User: The target is an Amphi-Trp domain-containing protein from Pseudomonadota, possibly only one domain of it.
Target sequence: MKSNTRFRHESLQDQKSIVSLLESISSGLAKGKISLEDEKGELIMSPQGLLRFKVSANKDDGQNKLNIRISWQDDPNLSEERNLKISD
The binder is an antibody Fv, with heavy chain HC and light chain LC, each numbered straight along its own sequence.
Starting sequences: VH: QVQLVQSGAEVKETGESLNISCKVSGNDFDQRILSWVRQMPGNGLEWMGRIHPILSSINYRPSFQGHVTISADKSTSTAYLQWRSLKASDTAMYYCARNVPIDDKKNGVTGRKMIWGQGTMVTVSS VL: EIVMTQSPLTLPVTPGAPASISCRSSQSVVNENGLNRLDWYLQKPGQSPQLLIYLASNRFSGVPDRFSGSGSGTDFTLKISRVEAEDVGVYYCMQQLETIDFGQGTRLEIK

The predicted pose of the binder on its target:
Amino acid sequence: MKSNTRFRHESLQDQKSIVSLLESISSGLAKGKISLEDEKGELIMSPQGLLRFKVSANKDDGQNKLNIRISWQDDPNLSEERNLKISD
Amino acid sequence: QVQLVQSGAEVKETGESLNISCKVSGNDFDQRILSWVRQMPGNGLEWMGRIHPILSSINYRPSFQGHVTISADKSTSTAYLQWRSLKASDTAMYYCARNVPIDDKKNGVTGRKMIWGQGTMVTVSS
Amino acid sequence: EIVMTQSPLTLPVTPGAPASISCRSSQSVVNENGLNRLDWYLQKPGQSPQLLIYLASNRFSGVPDRFSGSGSGTDFTLKISRVEAEDVGVYYCMQQLETIDFGQGTRLEIK
């Protein structure tokens, strides 16, 4: 029984590469399926319902950060197999 | 169910350059890792390296570093394996192989498999 | 680089008999999510490799149920309960934790 699944990626990318990554994520959001992959692993995420969107930015003595967080909960009805029918 | 089409067999001499290709069908070429795998005559499979086009990331097995170049052209959905100077020991079958999820309808970690091209036979004579 | 060692390298089998192939890695192939990143491939004569087992024990769709995989960490086994003539070929274990490394291959032969 799994309790936590994670995908982490970190790399140095130029602006054009970041734009391409964001376009790919945007396309995944539009299709309802974000597929993440690097050499260490893969993760498929299926955004649904209302998505909580948070943006924060920081400029600190020449150090700049932009954080974008998108979160959601799985639709209980799509997961209803555990709630409404006999456990397999 | 062929999704990867490799360029045709090559007969070359030592010292010559070579560029072989692997064309991938579909519209998600740049989102998946593609590897090159060598199989010398009568021998097993040997991973040579990979490219992740959207991450602009290329990794080689150390024994191939500097001898071959892996690249991709996103506009034609084509990956390449290139030699500047072939050696007789480069005689082998070369496969491209692309990672795909086992089940892309599943949320979470699904596992992944390689989809293999048909292979490109390269023969290098001295 | 993770060294993958298969045993045996040649496996002659009488049709209908069981077969077992061992694969050992030089270090653990368990990822941060606790999954064994170990797959089994079959290369039939003149063909590209085809997936049999993924994540150590999961049979790929369309693979006959006489094939099974087991093991964890560094030690893995592929079993064929009743070998058939179509099973001839070279079997590879493959790890995909970070790099990709194949075992030497096990040639299954009908005797």
Structures and outcomes alike are computed, with no binding assay behind any of them. The first variant pairs two substitutions, HC H52N in CDR-H2 and LC N33Q in CDR-L1. What do the old residues do, and how does it fare?

Reply: In the baseline, HC His52 hydrogen-bonds through its side chain to the backbone of target Glu37. LC Asn33 packs against target Thr5 and hydrogen-bonds to the backbone of Arg6. The variant scores below the baseline, which stays. Its interface isn't modelled confidently enough to read new contacts. Both new side chains are still polar, so altered size may be the trouble, but the pair can't be separated.

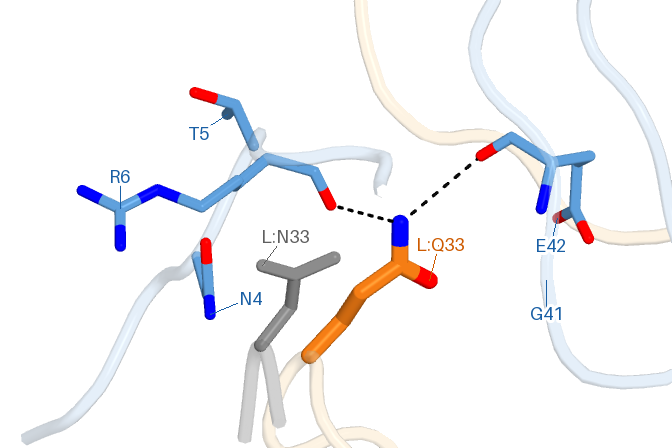
LC N33Q beside target Thr5 and Arg6, with the old side chain gray, the new one orange and the target blue. The close-ups each come from a single predicted structure, whose polar contacts are dashed; a bond that most other predictions lack is treated as absent in the text.

User: Next, two light-chain substitutions together: R37L in CDR-L1 and E98D in CDR-L3.

Reply: LC Arg37 forms a salt bridge with target Glu42. LC Glu98 pairs with Lys40 and packs on it, though it also sits near the like-charged Glu39. The outcome is a predicted loss, and the baseline is kept. The new contacts can't be read reliably. Leucine has no charge to offer Glu42, while aspartate keeps its charge on a shorter side chain. The first change looks the more costly on those grounds, but this variant doesn't isolate it.

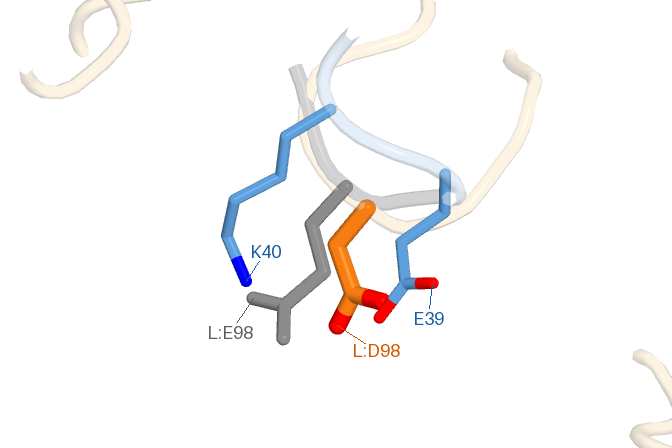
LC E98D near target Glu39 and Lys40.

User: What about LC E32D alone, also in CDR-L1?

Reply: LC Glu32 packs against target Arg6. Shortening it to aspartate leaves the score about level with the baseline, and the substitution isn't adopted. Asp32 makes no lasting contact with the target in the model, so the packing on Arg6 seems to contribute little.

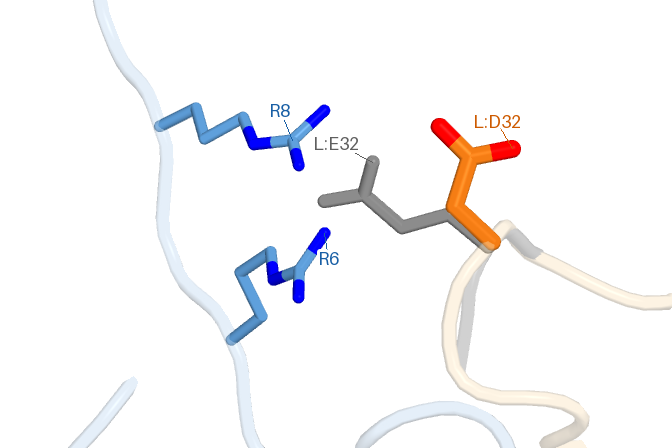
LC E32D near target Arg6 and Arg8.

User: Now HC P101Y in CDR-H3, combined with LC E32Q.

Reply: HC Pro101 packs on target Ile44, a hydrophobic residue in a strand, and LC Glu32 packs on Arg6. This variant scores below the baseline, so neither substitution is carried forward. The predicted pose is too uncertain to show what Tyr101 or Gln32 touches. Tyrosine is much bulkier than proline and may fit poorly beside Ile44, but the light-chain change came with it.

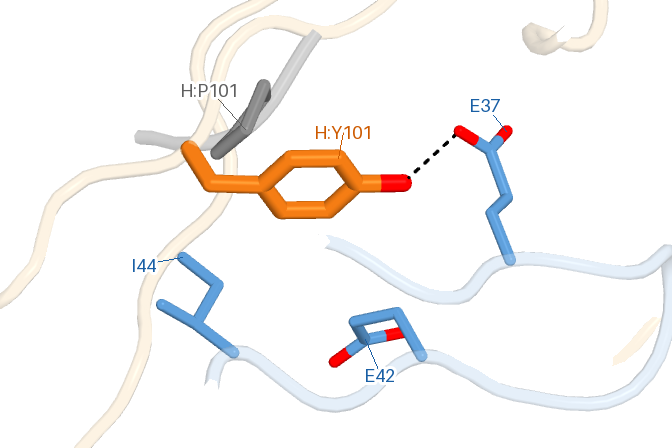
HC P101Y facing target Glu37, Glu42 and Ile44.

User: Suppose LC Arg37 becomes tryptophan, R37W, with nothing else altered.

Reply: That replaces the partner of target Glu42 in a salt bridge. A predicted loss follows, and the baseline keeps its arginine. No dependable contacts can be listed for Trp37. The likely reason is charge: tryptophan is large and aromatic, but it can't replace arginine's positive charge opposite Glu42.

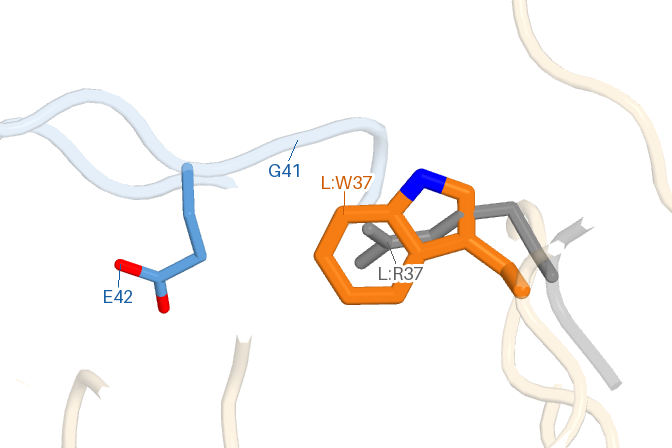
LC R37W beside target Gly41 and Glu42.

User: The next variant has HC R32K in CDR-H1 and HC R112I in CDR-H3.

Reply: HC Arg32 hydrogen-bonds to target Ser35. HC Arg112 does far more: it forms salt bridges with Glu37 and Glu42, hydrogen-bonds to the backbone of Asp38 and Glu39, and packs on Glu42. With both replaced, the score falls below the baseline, which is retained. The new interface is poorly defined. Lysine keeps the positive charge at 32, whereas isoleucine removes it at 112, amid acidic residues. That points to 112 as the probable weak spot, without proving it.

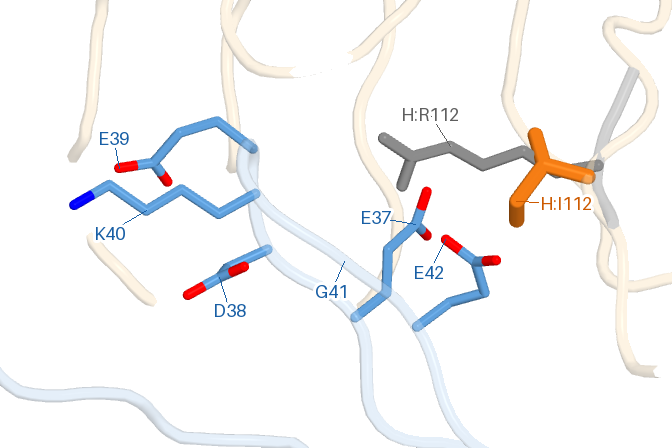
HC R112I among target Glu37, Asp38, Glu39 and Glu42.

User: And two more CDR-H3 substitutions, HC D103E with HC G111P?

Reply: HC Asp103 only grazes target Ile44, while HC Gly111 uses its own backbone to hydrogen-bond with Glu42. The pair scores below the baseline and is dropped. Neither new residue has a trustworthy set of contacts. Proline is far more rigid than glycine, which could disturb a contact made by the backbone, although D103E may also play a part.

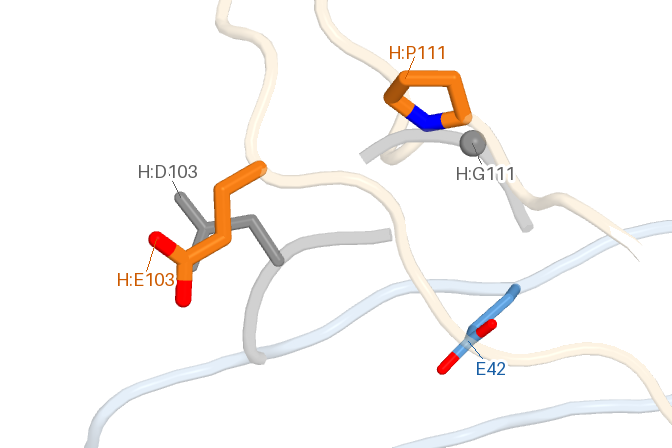
HC D103E and G111P near target Glu42.

User: HC N107T and HC R112D come next, both in CDR-H3.

Reply: HC Asn107 hydrogen-bonds to the backbone of target Ser46, and HC Arg112 holds the salt bridges to Glu37 and Glu42 described earlier. Here again there is a predicted loss, and the baseline is unchanged. The model gives no clear picture of the altered contacts. Aspartate at 112 would place a negative charge among the target's own, so repulsion is a reasonable suspect, though N107T is not ruled out.

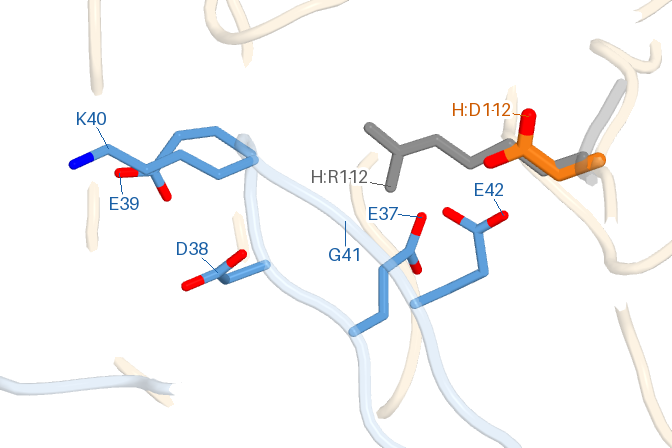
HC R112D, laid onto the earlier design's pose, near target Glu37, Asp38, Glu39 and Glu42.

User: Try LC E98G alone, removing the whole side chain in CDR-L3.

Reply: LC Glu98 has a salt bridge to target Lys40 and packs on it, with Glu39 close by. Without that side chain, the variant scores about the same as the baseline, which remains in place. Gly98 has only a slight contact with Glu39. Perhaps the attraction to Lys40 was largely offset by repulsion from Glu39.

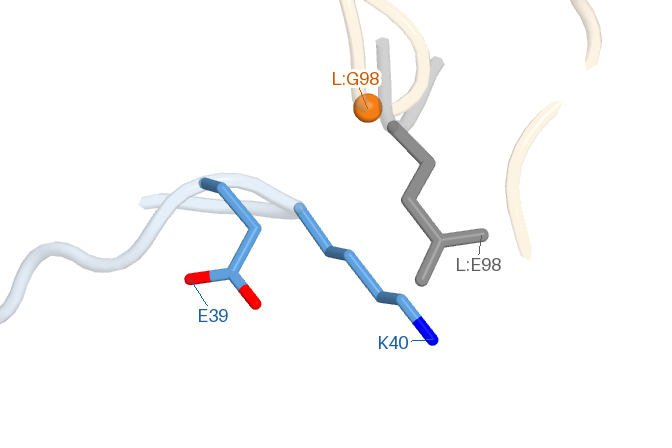
LC E98G near target Glu39 and Lys40.

User: HC N99R is next, in CDR-H3.

Reply: HC Asn99 hydrogen-bonds to target Glu37. Arginine there scores below the baseline, so asparagine stays. Its new contacts are not resolved with confidence. Charge alone should suit Glu37, so arginine's much larger size is the likelier problem.

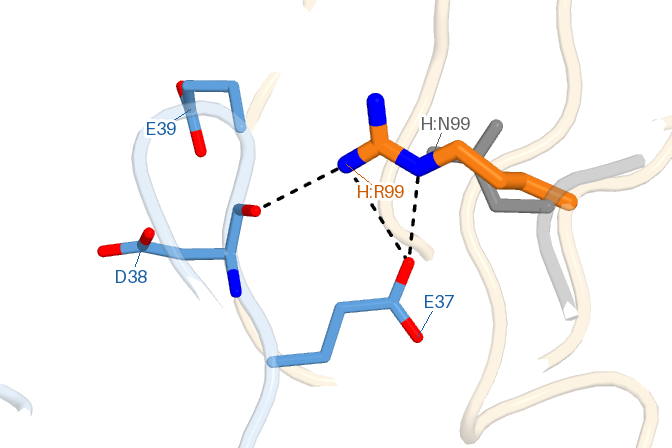
HC N99R beside target Glu37, Asp38 and Glu39.

User: Now two CDR-H2 substitutions at once, HC H52L and HC L55Y.

Reply: HC His52 hydrogen-bonds to the backbone of target Glu37. HC Leu55 packs on His9 and Leu21, and its backbone hydrogen-bonds to Gln13. Together the substitutions bring a predicted gain, and both enter the baseline. Leu52 now packs on Asp38. Tyr55 keeps its predecessor's contacts and adds packing on Asp38, while HC Ile33 loses its packing on Asp38 and HC Ile54 its packing on Ser20. Tyrosine's larger aromatic side chain probably helps it cover more of the target, but the two changes are not tested apart.

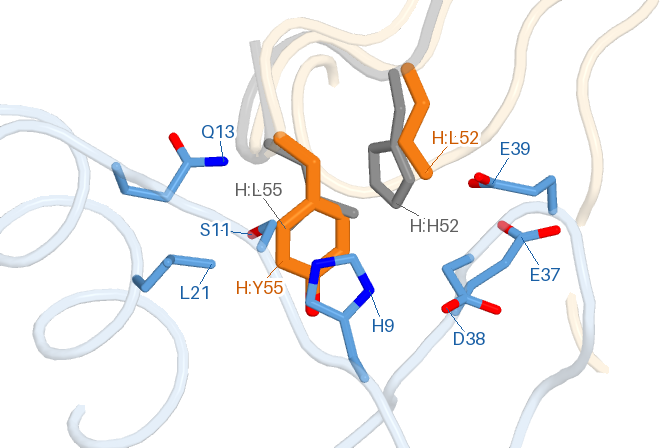
HC H52L and L55Y near target His9, Gln13, Leu21, Glu37 and Asp38.

User: On this new baseline, what does HC N99T do?

Reply: HC Asn99 now both hydrogen-bonds to target Glu37 and packs on it. The threonine variant scores far below the baseline and is not kept. There is no reliable pose from which to read Thr99's contacts. Threonine is also polar, so the contacts don't explain so large a loss.

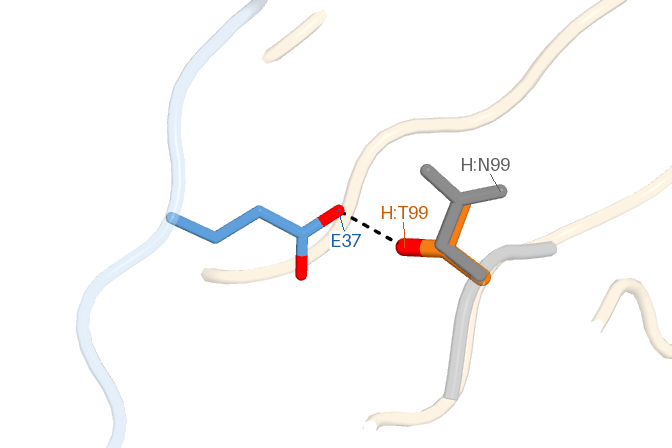
HC N99T beside target Glu37.

User: Next, HC Y55S together with LC L97Y in CDR-L3.

Reply: HC Tyr55 packs on target His9, Leu21 and Asp38, with its backbone hydrogen-bonded to Gln13. LC Leu97 makes only slight contact with Glu39 and Lys40. A large predicted loss results, and Tyr55 and Leu97 both stay. The variant's contacts are too uncertain to describe. Serine is small and gives up the aromatic surface at 55, a plausible cause, but L97Y could share the blame.

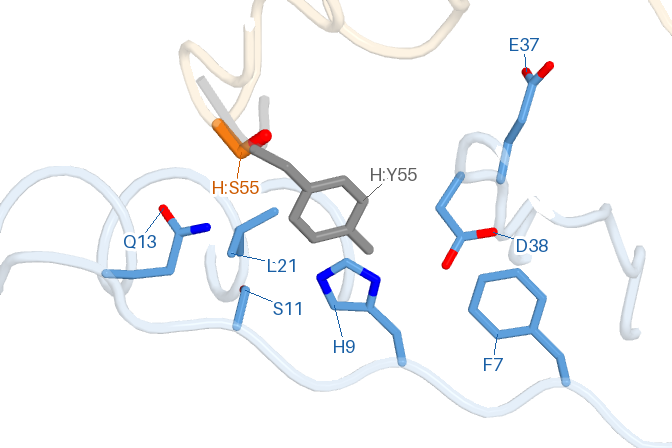
HC Y55S near target His9, Gln13, Leu21 and Asp38.

User: And HC N99S, on the same baseline?

Reply: It puts a smaller polar residue where HC Asn99 hydrogen-bonds to and packs on target Glu37. The score drops below the baseline, and asparagine is retained. What Ser99 touches is unclear in the model, so the cause stays open.

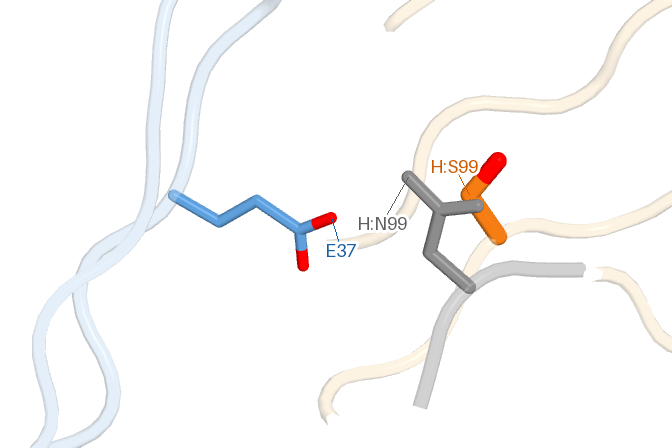
HC N99S beside target Glu37.

User: HC position 101 again, this time P101L by itself.

Reply: HC Pro101 packs only on target Ile44. Leucine scores above the baseline, a predicted gain, and is carried forward. Leu101 packs on Ser35, Glu42 and Ile44. The likely benefit is a flexible hydrophobic side chain that suits Ile44 and covers more of its surroundings.

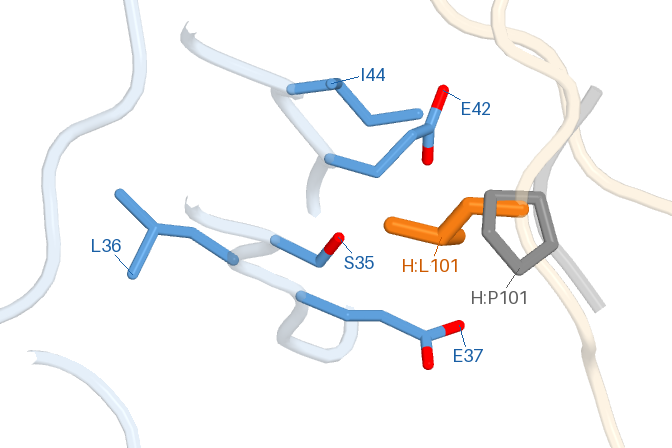
HC P101L against target Ser35, Glu42 and Ile44.

User: With Leu101 in the baseline, how does HC N99T behave?

Reply: HC Asn99 still hydrogen-bonds to target Glu37 and packs on it. This time threonine scores about level with the baseline, which keeps asparagine. Thr99 preserves both contacts, which fits the even result, although HC Ile33 loses its backbone hydrogen bond to Glu37. The same substitution fell far short before Leu101 was present, and the contacts don't show why the setting matters so much.

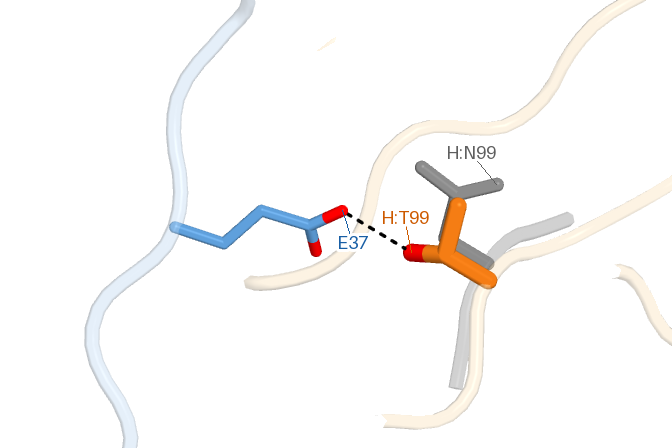
HC N99T beside target Glu37, with Leu101 in the baseline.

User: Consider HC N107R with HC G111A, both in CDR-H3.

Reply: In the current baseline, HC Asn107 has only a glancing contact with target Lys2, and HC Gly111 a similar one with Glu42. The pair gives a predicted gain, and both substitutions join the baseline. Yet Arg107 has no lasting contact, and Ala111 touches Glu42 as lightly as glycine did. Nearby, HC Arg112 gains a hydrogen bond to the backbone of Glu39 but loses one to the backbone of Gly41, along with its packing on Glu37. These mixed shifts don't clearly explain the gain, nor which substitution brings it.

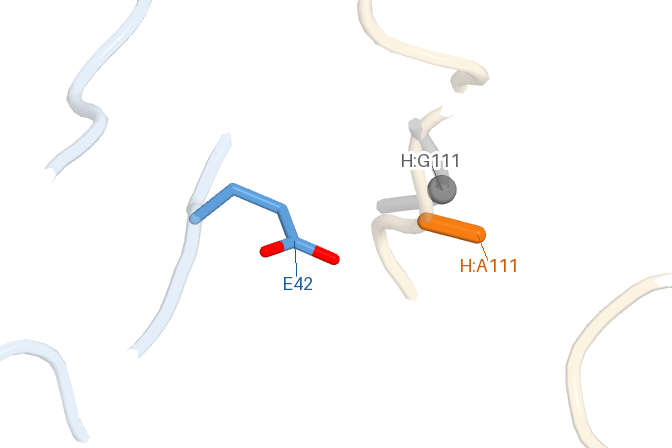
HC G111A near target Glu42.

User: What of HC N99T combined with LC I100P in CDR-L3?

Reply: HC Asn99 has its usual hydrogen bond and packing on target Glu37, while LC Ile100 has no lasting contact with the target. The variant scores about the same as the baseline, so neither substitution is taken up. Thr99 repeats asparagine's contacts, and Pro100 stays clear of the target, in keeping with the small effect.

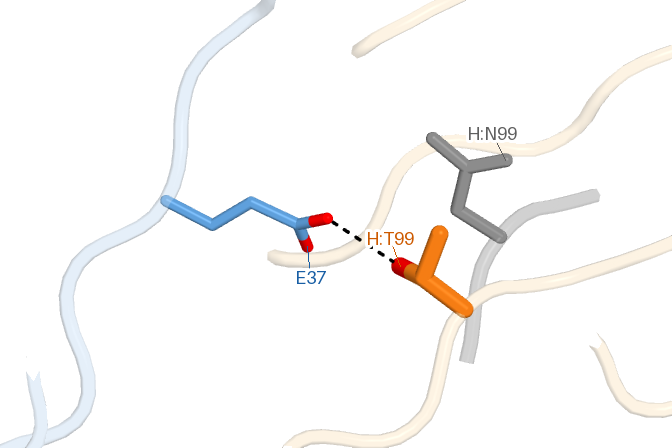
HC N99T beside target Glu37, from the variant that also carries LC I100P.

User: Which design stands at the end?

Reply: The baseline carrying HC H52L, L55Y, P101L, N107R and G111A, with the light chain unchanged. It scores far above the start, though its predicted interface is only moderately confident.
Final sequences: VH: QVQLVQSGAEVKETGESLNISCKVSGNDFDQRILSWVRQMPGNGLEWMGRILPIYSSINYRPSFQGHVTISADKSTSTAYLQWRSLKASDTAMYYCARNVLIDDKKRGVTARKMIWGQGTMVTVSS VL: EIVMTQSPLTLPVTPGAPASISCRSSQSVVNENGLNRLDWYLQKPGQSPQLLIYLASNRFSGVPDRFSGSGSGTDFTLKISRVEAEDVGVYYCMQQLETIDFGQGTRLEIK

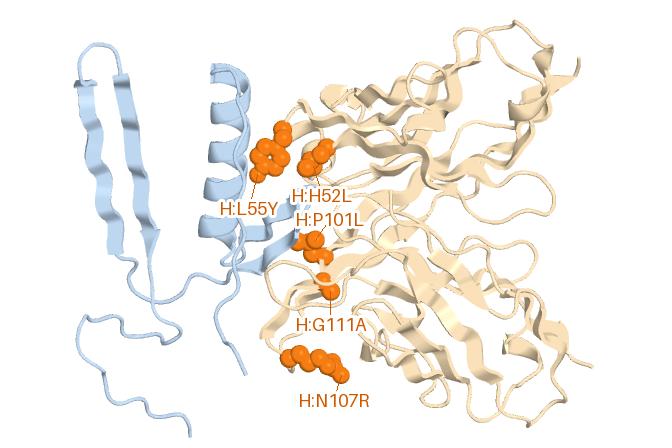
The whole final complex, with the target pale blue, the binder pale orange and the side chains that differ from the start shown as orange spheres.

User: So what does this target want from a binder?

Reply: The predictions favor positive charge facing the acidic stretch from target Glu37 to Glu42. HC Arg112 and LC Arg37 supply it through modelled salt bridges. Both replacements tried at each position score lower, though only LC R37W was tested alone. Neutral or acidic residues are best avoided at these two sites.

Around target His9, Leu21 and Asp38, they favor a broad aromatic side chain at HC 55, paired here with leucine at HC 52. Serine at 55 looks poor, with the caveat that it came with a second change. Beside Ile44, a flexible hydrophobic residue is favored at HC 101: leucine gains on its own, while tyrosine loses in company with another substitution.

HC 99 needs a modest polar side chain that can hydrogen-bond to Glu37. Asparagine is the safest choice, and threonine matches it only once Leu101 is present. Arginine and serine both score lower, but neither was tried alongside Leu101.

LC 32 and LC 98 appear more forgiving, since E32D and E98G each change little alone. Arginine at HC 107 and alanine at HC 111 are favored as a pair, for reasons the contacts leave unclear. Proline at 111 is better avoided, although it too was tested only with a partner.